Biochemist: Which surface of the target does this minibinder cover? The target is a nicotinamidase from Actinomycetes, and the binder has 87 residues.

Target sequence: MRALIIVDVQNDFCPGGALGTGRGDEVAAMIGNYQVSELAEQNAYAHVVATQDWHIEPGGHFSDNPDFIDSWPRHCVADTDGARLHGAVKTDRIDAFFRKGEYEAAYSGFEGRAEGVPLADWLRERGVTKFDVVGIATDHCVRATVLDGLQAGFEVRVLTGMCAAVDNARGDAALEEMEDAGAELV

Starting binder: GSSRRIRGYSEAEMRRLRAFTVYGFGQNYLAMFQAKFDNGEFDEEFEAKKKMLEKLVARMKEYAGPDDPNYREFKARFEAIADAAEQ

A model of the two together, with the target as the first chain:
């Protein structure tokens, strides 16, 4: 069976947020429309899930003098507006929410848990062997999620038009890396 | 994965990629800073964005070098707004 994974489409990763991407709002709207579209129906998703950065005390992941490589300004703080999924995302059409990074840095959706269950286990328990990825950011959390999914033995498709990059050149390099690792770019 | 696990990239190429990342986040902060300036909103958020942009400029210089065109352009845009806001 195939799942759709909506990666980190959160207010802090959209324009005006602490780590905003230029296309975050556009991509969020496209994802919301896709969730209810005939095209999404044709892909026959057994499950639609979301991942979220959800930071409580992530240690050195937060910094007042971030390097934007391993340390970042405060973002996606648990129970804040920044951590909420963008309003355009259809949350009533999402089966589970996988939170990551409560007490440490986390980038891949596979570091996330829903009611204590890791994403890979949750998918396997439901017979999922393949998934499509949309979300934010192509060059960061999307990249990490795709590479971890391939390493965990899933077949992965990246719906590139519904992925927002922090930087277009890094986004293109990340997509090439994902494809070289075995992901299908759609 | 960490940024240093990107295969096929030299240390110099990795520094350039890090510079692009900082530049990308910098564009978002610069847009927010410009908007507050245009609206005359010189509040705590304006000052917080200014301080973050100062750090971003320093990081861009560190990763890309003082002669990088993106660094020079970004720094000049930031300083134009910051200088105008000082009256």
């Amino acid at each position: 069976m195939r799942a759709l994974i909506i990666v980190d489409v959160q207010n802090d990763f959209c324009p005006g947020g602490a780590l905003g991407t230029g296309r975050g709002d556009e991509v969020a709207a496209m994802i919301g429309n896709y969730q209810v579209s005939e095209l999404a129906e044709q892909n026959a998703y057994a499950h639609v899930v979301a991942t979220q950065d959800w930071h409580i005390e992530p240690g050195g992941h937060f910094s007042d003098n971030p390097d934007f490589i391993d340390s970042w300004p405060r973002h996606c703080v648990a129970d804040t507006d920044g951590a909420r999924l963008h309003g355009a995302v259809k949350t009533d059409r999402i089966d589970a929410f996988f939170r990551k990074g409560e007490y440490e840095a986390a980038y891949s959706g596979f570091e996330g848990r829903a009611e204590g269950v890791p994403l890979a286990d949750w998918l396997r328990e439901r017979g999922v062997t393949k998934f499509d990825v949309v979300g934010i950011a192509t060059d960061h959390c999307v990249r990490a999620t795709v590479l971890d999914g391939l390493q965990a033995g899933f077949e992965v498709r990246v719906l590139t038009g519904m992925c927002a990059a922090v930087d277009n050149a890094r986004g293109d390099a990340a997509l090439e890396e994902m494809e070289d690792a075995g992901a299908e770019l759609v | 994965g960490s940024s240093r696990r990107i295969r096929g990239y030299s240390e110099a190429e990795m520094r350039r990629l890090r510079a692009f990342t900082v530049y990308g986040f910098g564009q978002n902060y610069l847009a927010m800073f410009q908007a507050k300036f245009d609206n005359g909103e010189f509040d705590e958020e304006f000052e917080a964005k200014k301080k973050m942009l100062e750090k971003l400029v320093a990081r861009m210089k560190e990763y890309a070098g003082p002669d990088d065109p993106n660094y020079r352009e970004f720094k000049a845009r930031f300083e134009a707004i910051a200088d105008a806001a000082e009256q």

Structural biologist: Mostly loops: a glycine-rich one, one mixing acidic and hydrophobic residues, and one leading into a helix. Two binder helices lie across them. Every effect I describe rests on a model's assessment of a predicted interface, so structures and outcomes alike are computed, not measured.

Biochemist: Each candidate is compared with the parent sequence, meaning the best binder so far. What does the swap G24D do?

Structural biologist: G24, in the binder's first helix, only grazes target V166. With aspartate, predicted affinity is lower. The complex cannot be modelled reliably, so I can only suggest that there is little room for a charged side chain.

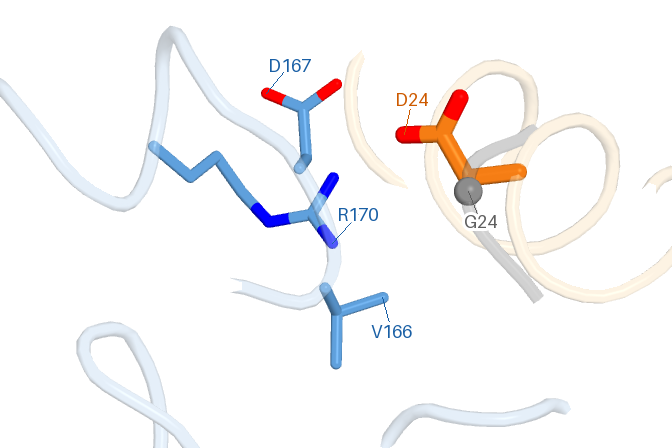
G24D near target V166, D167 and R170, with the old side chain in gray, the new one in orange and target residues in blue. Here and below, any dashes link polar atoms that lie close in one sampled model; the text follows the consensus of the predictions, so the two can differ.

Biochemist: What about Y63Q, in the second helix?

Structural biologist: Y63 hydrogen-bonds to the backbone of target D67. This candidate is predicted to bind worse. Its placement is uncertain, but glutamine may be too short to stand in for tyrosine.

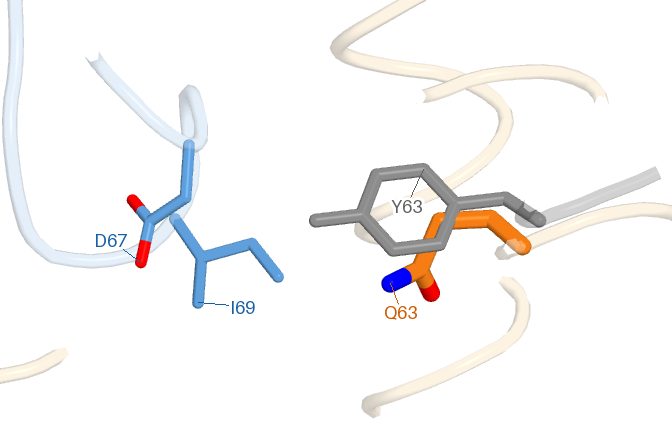
Y63Q beside target D67 and I69.

Biochemist: Back in the first helix, how does F20N fare?

Structural biologist: F20 rests against target D167 and R170. Predicted affinity is much higher after the swap, so F20N enters the parent sequence. N20 still touches D167, and binder K55 gains a contact with target D64. A small polar side chain probably suits this charged patch better than a hydrophobic ring.

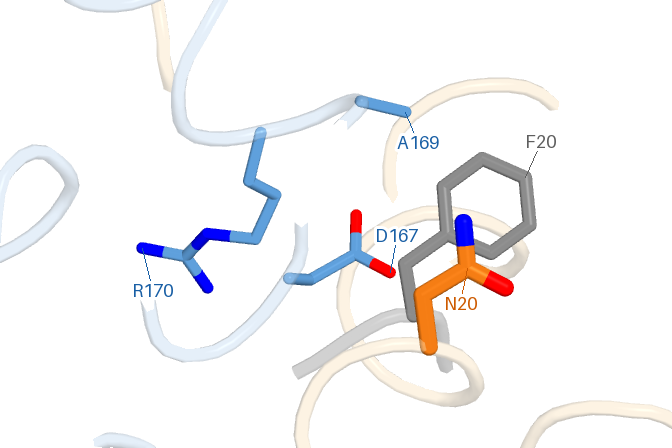
F20N with target D167, A169 and R170.

Biochemist: And R7K?

Structural biologist: R7 sits in the binder's N-terminal loop, with no lasting hold on the target. Predicted affinity is about the same, and the parent sequence keeps arginine. Lysine finds no regular partner either, which fits a conservative swap away from the interface.

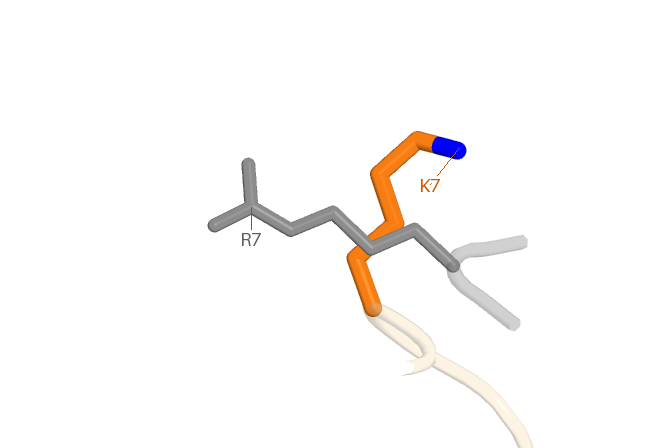
R7K, with no target residue near enough to draw.

Biochemist: What happens with L56S?

Structural biologist: L56, in the second helix, leans on target F68. The serine candidate is predicted to bind far worse. S56 makes no consistent contact, presumably because it is too short and polar to cover that ring.

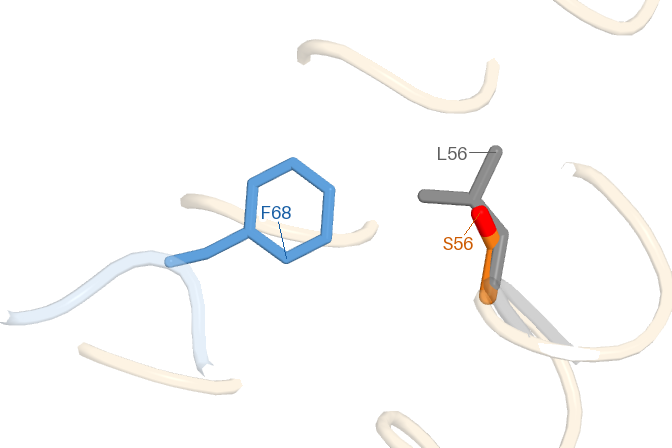
L56S next to target F68.

Biochemist: How about M32R?

Structural biologist: M32, in the first helix, lies against target G16. Here predicted affinity is much lower, and the arginine does not settle on the target. Glycine leaves its backbone accessible, and a nonpolar side chain may cover it more readily than a charged one that prefers water.

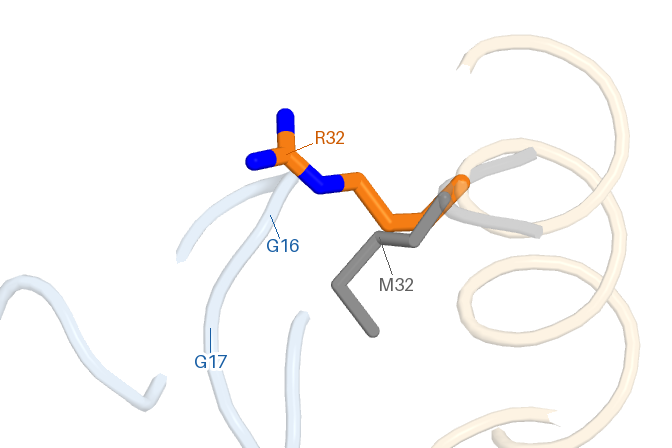
M32R near target G16 and G17.

Biochemist: What does S2R do?

Structural biologist: S2, in the N-terminal loop, has no persistent target contact. The swap leaves predicted affinity essentially unchanged and is not kept. Binder R2 and R5 do form backbone hydrogen bonds with target R143, while binder R4 meets target W72 and binder Y63 meets target I69. The contacts don't explain the flat result, though ordering a flexible tail could offset their benefit.

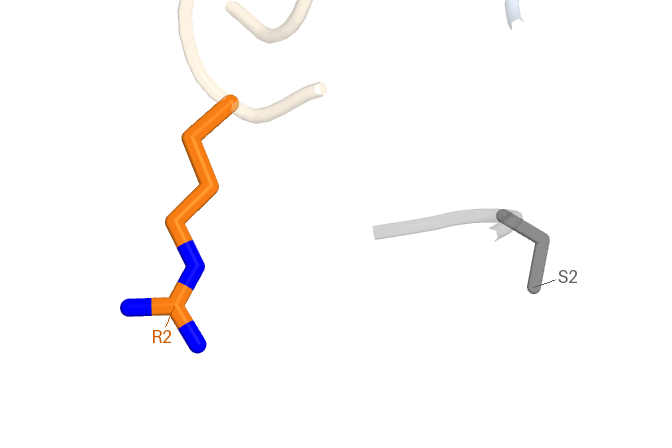
S2R, with the old binder laid onto the new pose and no target residue close enough to draw.

Biochemist: And S2P, at that same unengaged serine?

Structural biologist: It is predicted to bind about as well as the parent sequence, so serine stays. P2 touches target Y107, while binder K55 loses its packing against target D64. With such different residues faring alike, position 2 seems to matter little.

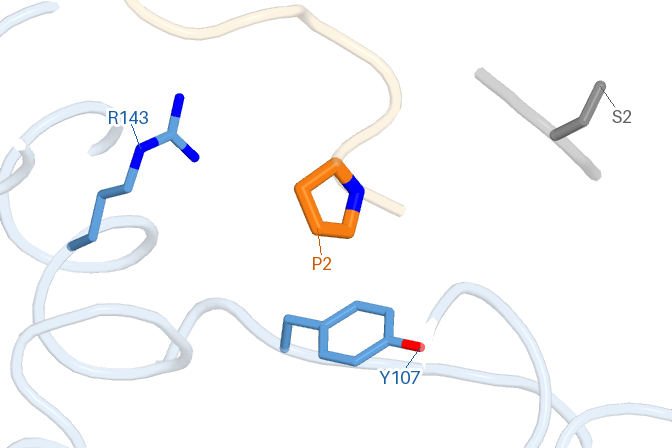
S2P with target Y107 and R143, the old binder laid onto the new pose.

Biochemist: Binder N20 now touches target D167. What comes of N20Y?

Structural biologist: Lower predicted affinity, so asparagine remains. Tyrosine contacts target D167 and A169, and binder Y63 picks up target I69, so added contacts need not mean improvement. Both aromatic residues trail asparagine here, suggesting that a bulky ring is unwelcome beside the target's aspartate, even with a hydroxyl.

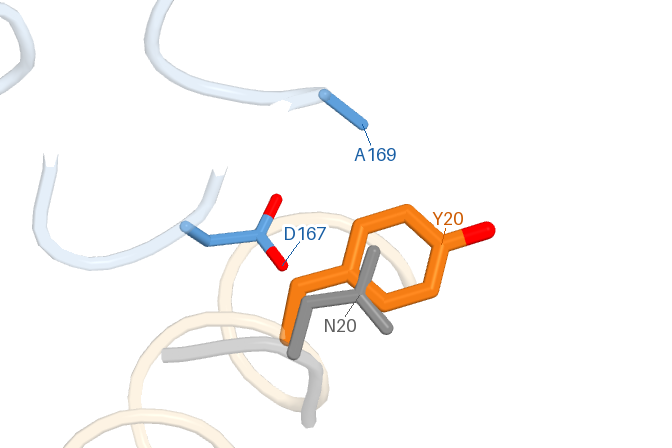
N20Y beside target D167 and A169.

Biochemist: How does N28Y turn out?

Structural biologist: N28, in the first helix, hydrogen-bonds to the backbone of target G16 and G17 and sits against G20. With tyrosine, the binder is predicted to bind much worse. No dependable arrangement emerges, but the ring is probably too large for a spot where a compact amide pairs with the loop.

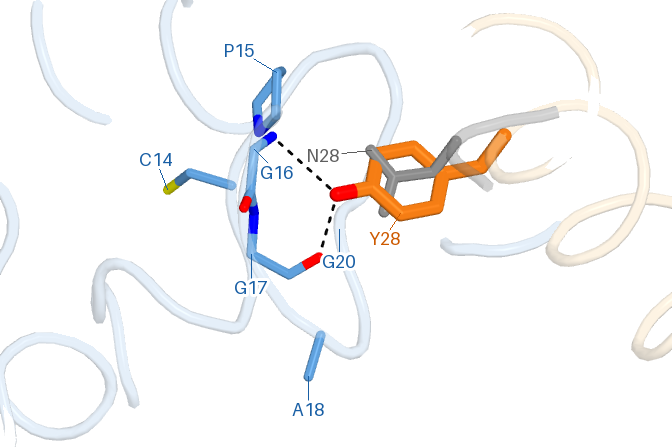
N28Y at the target loop containing G16, G17, A18 and G20.

Biochemist: What about F25D?

Structural biologist: F25 reaches from the first helix into a hydrophobic cluster of target L19, F68, W72 and V166. Predicted affinity is lower for this candidate. D25 keeps V166 and forms a salt bridge with target R170, but lies near the like charge of target D139. The binder shifts, rearranging several contacts and separating its V22 from target F68. The salt bridge apparently cannot repay the lost hydrophobic packing and the repulsion.

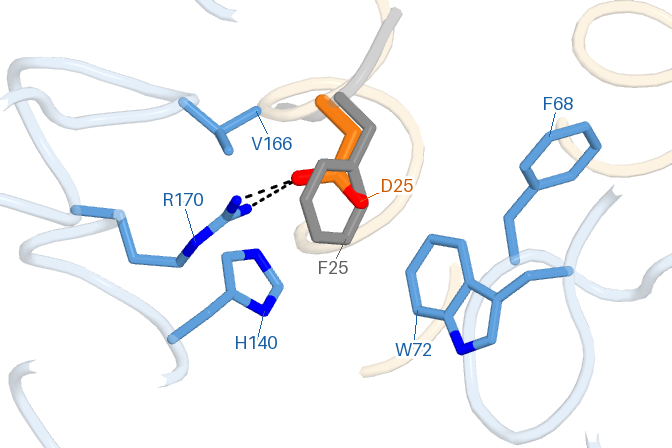
F25D with target F68, W72, H140, V166 and R170, the old binder laid onto the new pose.

Biochemist: And T21K, one turn earlier?

Structural biologist: Binder T21 hydrogen-bonds to target R170. Lysine makes predicted affinity far lower. It reaches the backbone of target F68 with a hydrogen bond and touches H140 and V166, but brings a positive charge close to R170. Turning that partner into a source of repulsion is the likely cost.

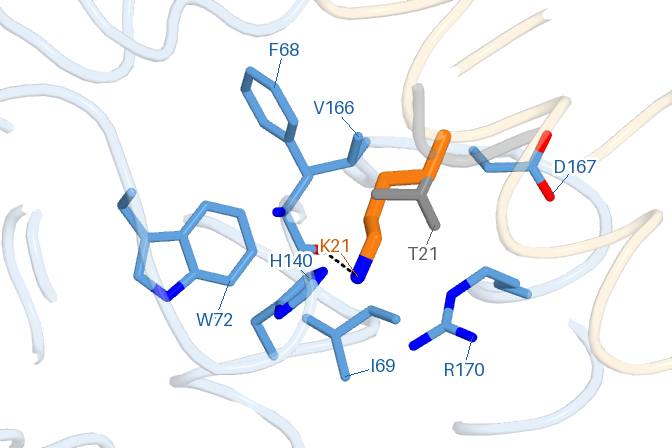
T21K among target residues including F68, H140, V166 and R170.

Biochemist: Next door, what does V22M do?

Structural biologist: V22 nestles against target F68. This candidate is predicted to bind far worse. Methionine touches target D67 as well as F68, and the binder moves. Its L17 and T21 gain contacts, but its K55 lets go of target D64 and its R59 stops packing against D67. I suspect the longer side chain pushes the second helix out of position.

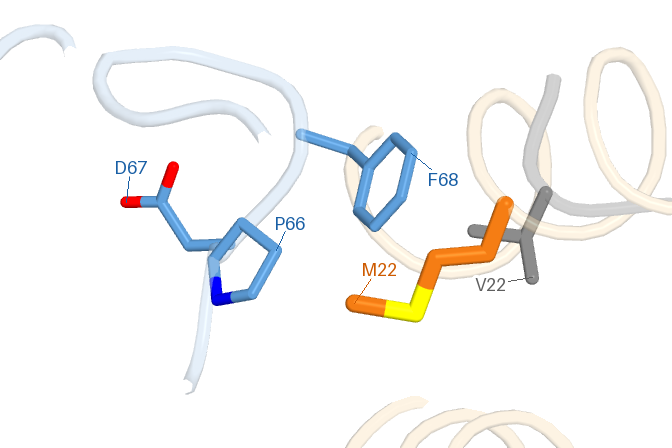
V22M with target P66, D67 and F68.

Biochemist: Binder L56 also rests on target F68. How does L56M fare?

Structural biologist: It is predicted to bind better, and L56M joins F20N in the parent sequence. Methionine has the same partner, so the contacts alone don't explain the gain. Its flexible nonpolar chain may fit the ring more closely than leucine, whereas serine falls short of it.

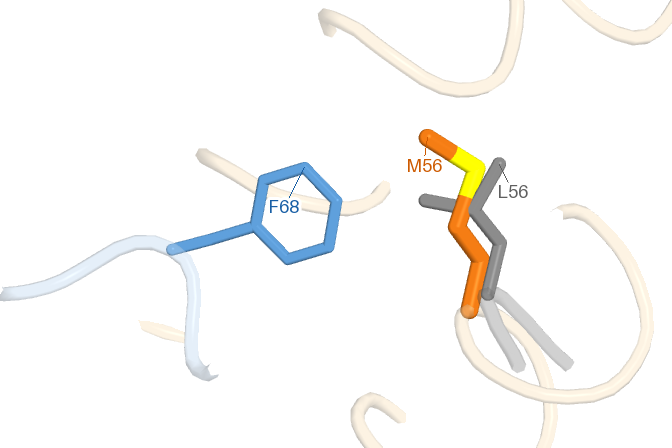
L56M next to target F68.

Biochemist: What happens with G1H?

Structural biologist: G1, at the tip of the binder's loop, has no stable target partner. There is no real change in predicted affinity, so glycine stays. Histidine reaches target Y107 and H140, but contacts from a mobile chain end may be too fleeting to count.

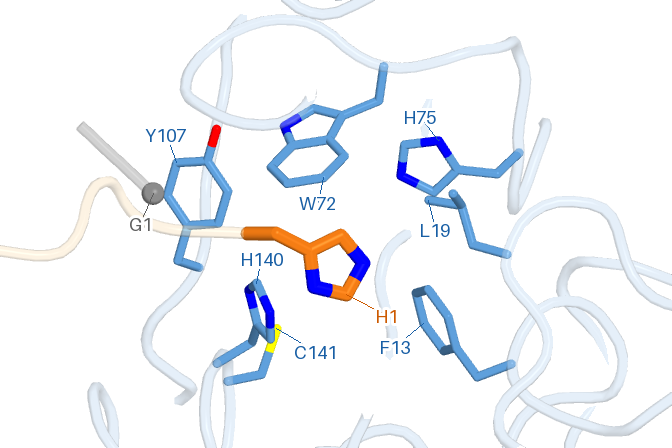
G1H among target residues including W72, Y107 and H140.

Biochemist: And N28T, replacing the amide that bonds to the backbone of target G16 and G17?

Structural biologist: Predicted affinity is lower. Threonine bonds to the backbone of target G20 instead, touching that residue and the target's own T21, while binder F25 loses target F68. Taken with the tyrosine candidate, this suggests that the loop favors asparagine's particular reach and bonding pattern.

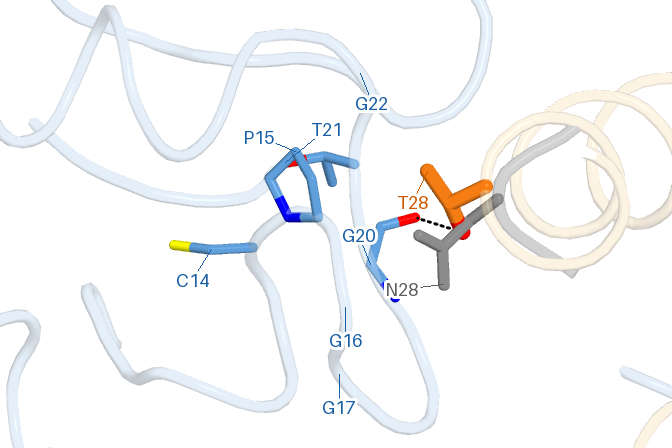
N28T near target G16, G17, G20 and T21.

Biochemist: What about F25L, against target L19, F68, W72 and V166?

Structural biologist: The candidate is predicted to bind about equally well, and the parent sequence retains phenylalanine. Leucine keeps those same partners, while binder M52 gains target P73 and binder R59 gains target F68. Given the aspartate result, the site seems to need hydrophobic bulk, though not necessarily a ring.

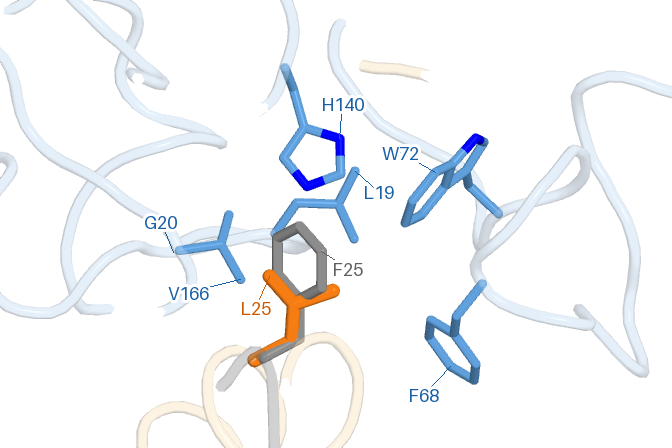
F25L among target residues including L19, F68, W72 and V166.

Biochemist: How does K55V turn out?

Structural biologist: K55, in the second helix, lies against target D64 and hydrogen-bonds to its backbone. With valine, predicted affinity is higher, and the swap is kept. V55 touches target N65 instead. The contacts don't make the reason clear, but a short side chain may cost less to hold still than a flexible lysine.

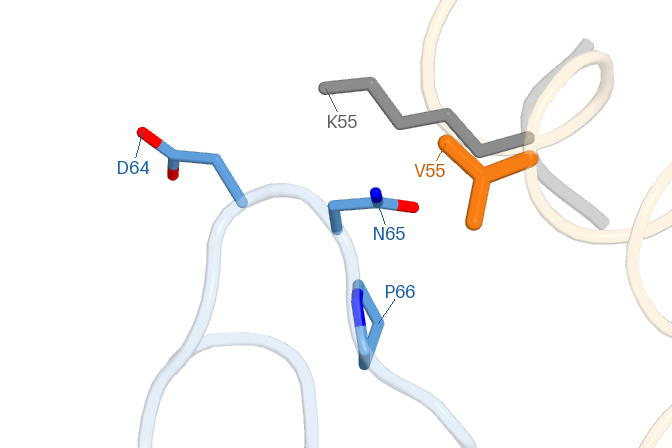
K55V beside target D64, N65 and P66.

Biochemist: Which candidate is best overall?

Structural biologist: The one carrying F20N, K55V and L56M. Its predicted affinity is far higher than the starting binder's, and its interface is modelled with confidence.

Final binder: GSSRRIRGYSEAEMRRLRANTVYGFGQNYLAMFQAKFDNGEFDEEFEAKKKMLEVMVARMKEYAGPDDPNYREFKARFEAIADAAEQ

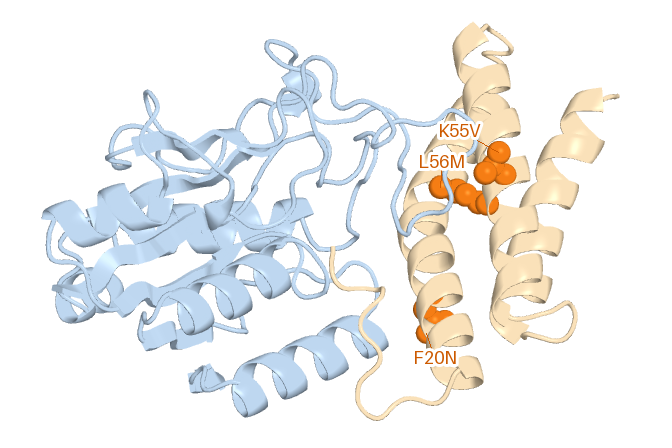
The whole final complex, with the target in pale blue, the binder in pale orange and the side chains from F20N, K55V and L56M as orange spheres.

Biochemist: So what does this target want from a binder?

Structural biologist: The predictions favor a hydrophobic center around target F68, with a compact valine at binder position 22, phenylalanine or leucine at 25, and methionine at 56. Around it, they favor well-placed hydrogen bonds: binder T21 to target R170, binder N28 to the glycine-rich loop, and binder Y63 to the backbone of target D67. They also prefer a small polar residue at binder position 20, methionine at 32, valine at 55 and glycine over aspartate at 24.

In the binder, they argue against aromatic rings at 20 or 28, positive charge at 21 or 32, negative charge at 25, extra length at 22, and shorter polar replacements at 28, 56 or 63. Swaps in the N-terminal loop barely alter predicted affinity even when they add contacts, so the fit of the two helices appears to carry the interface.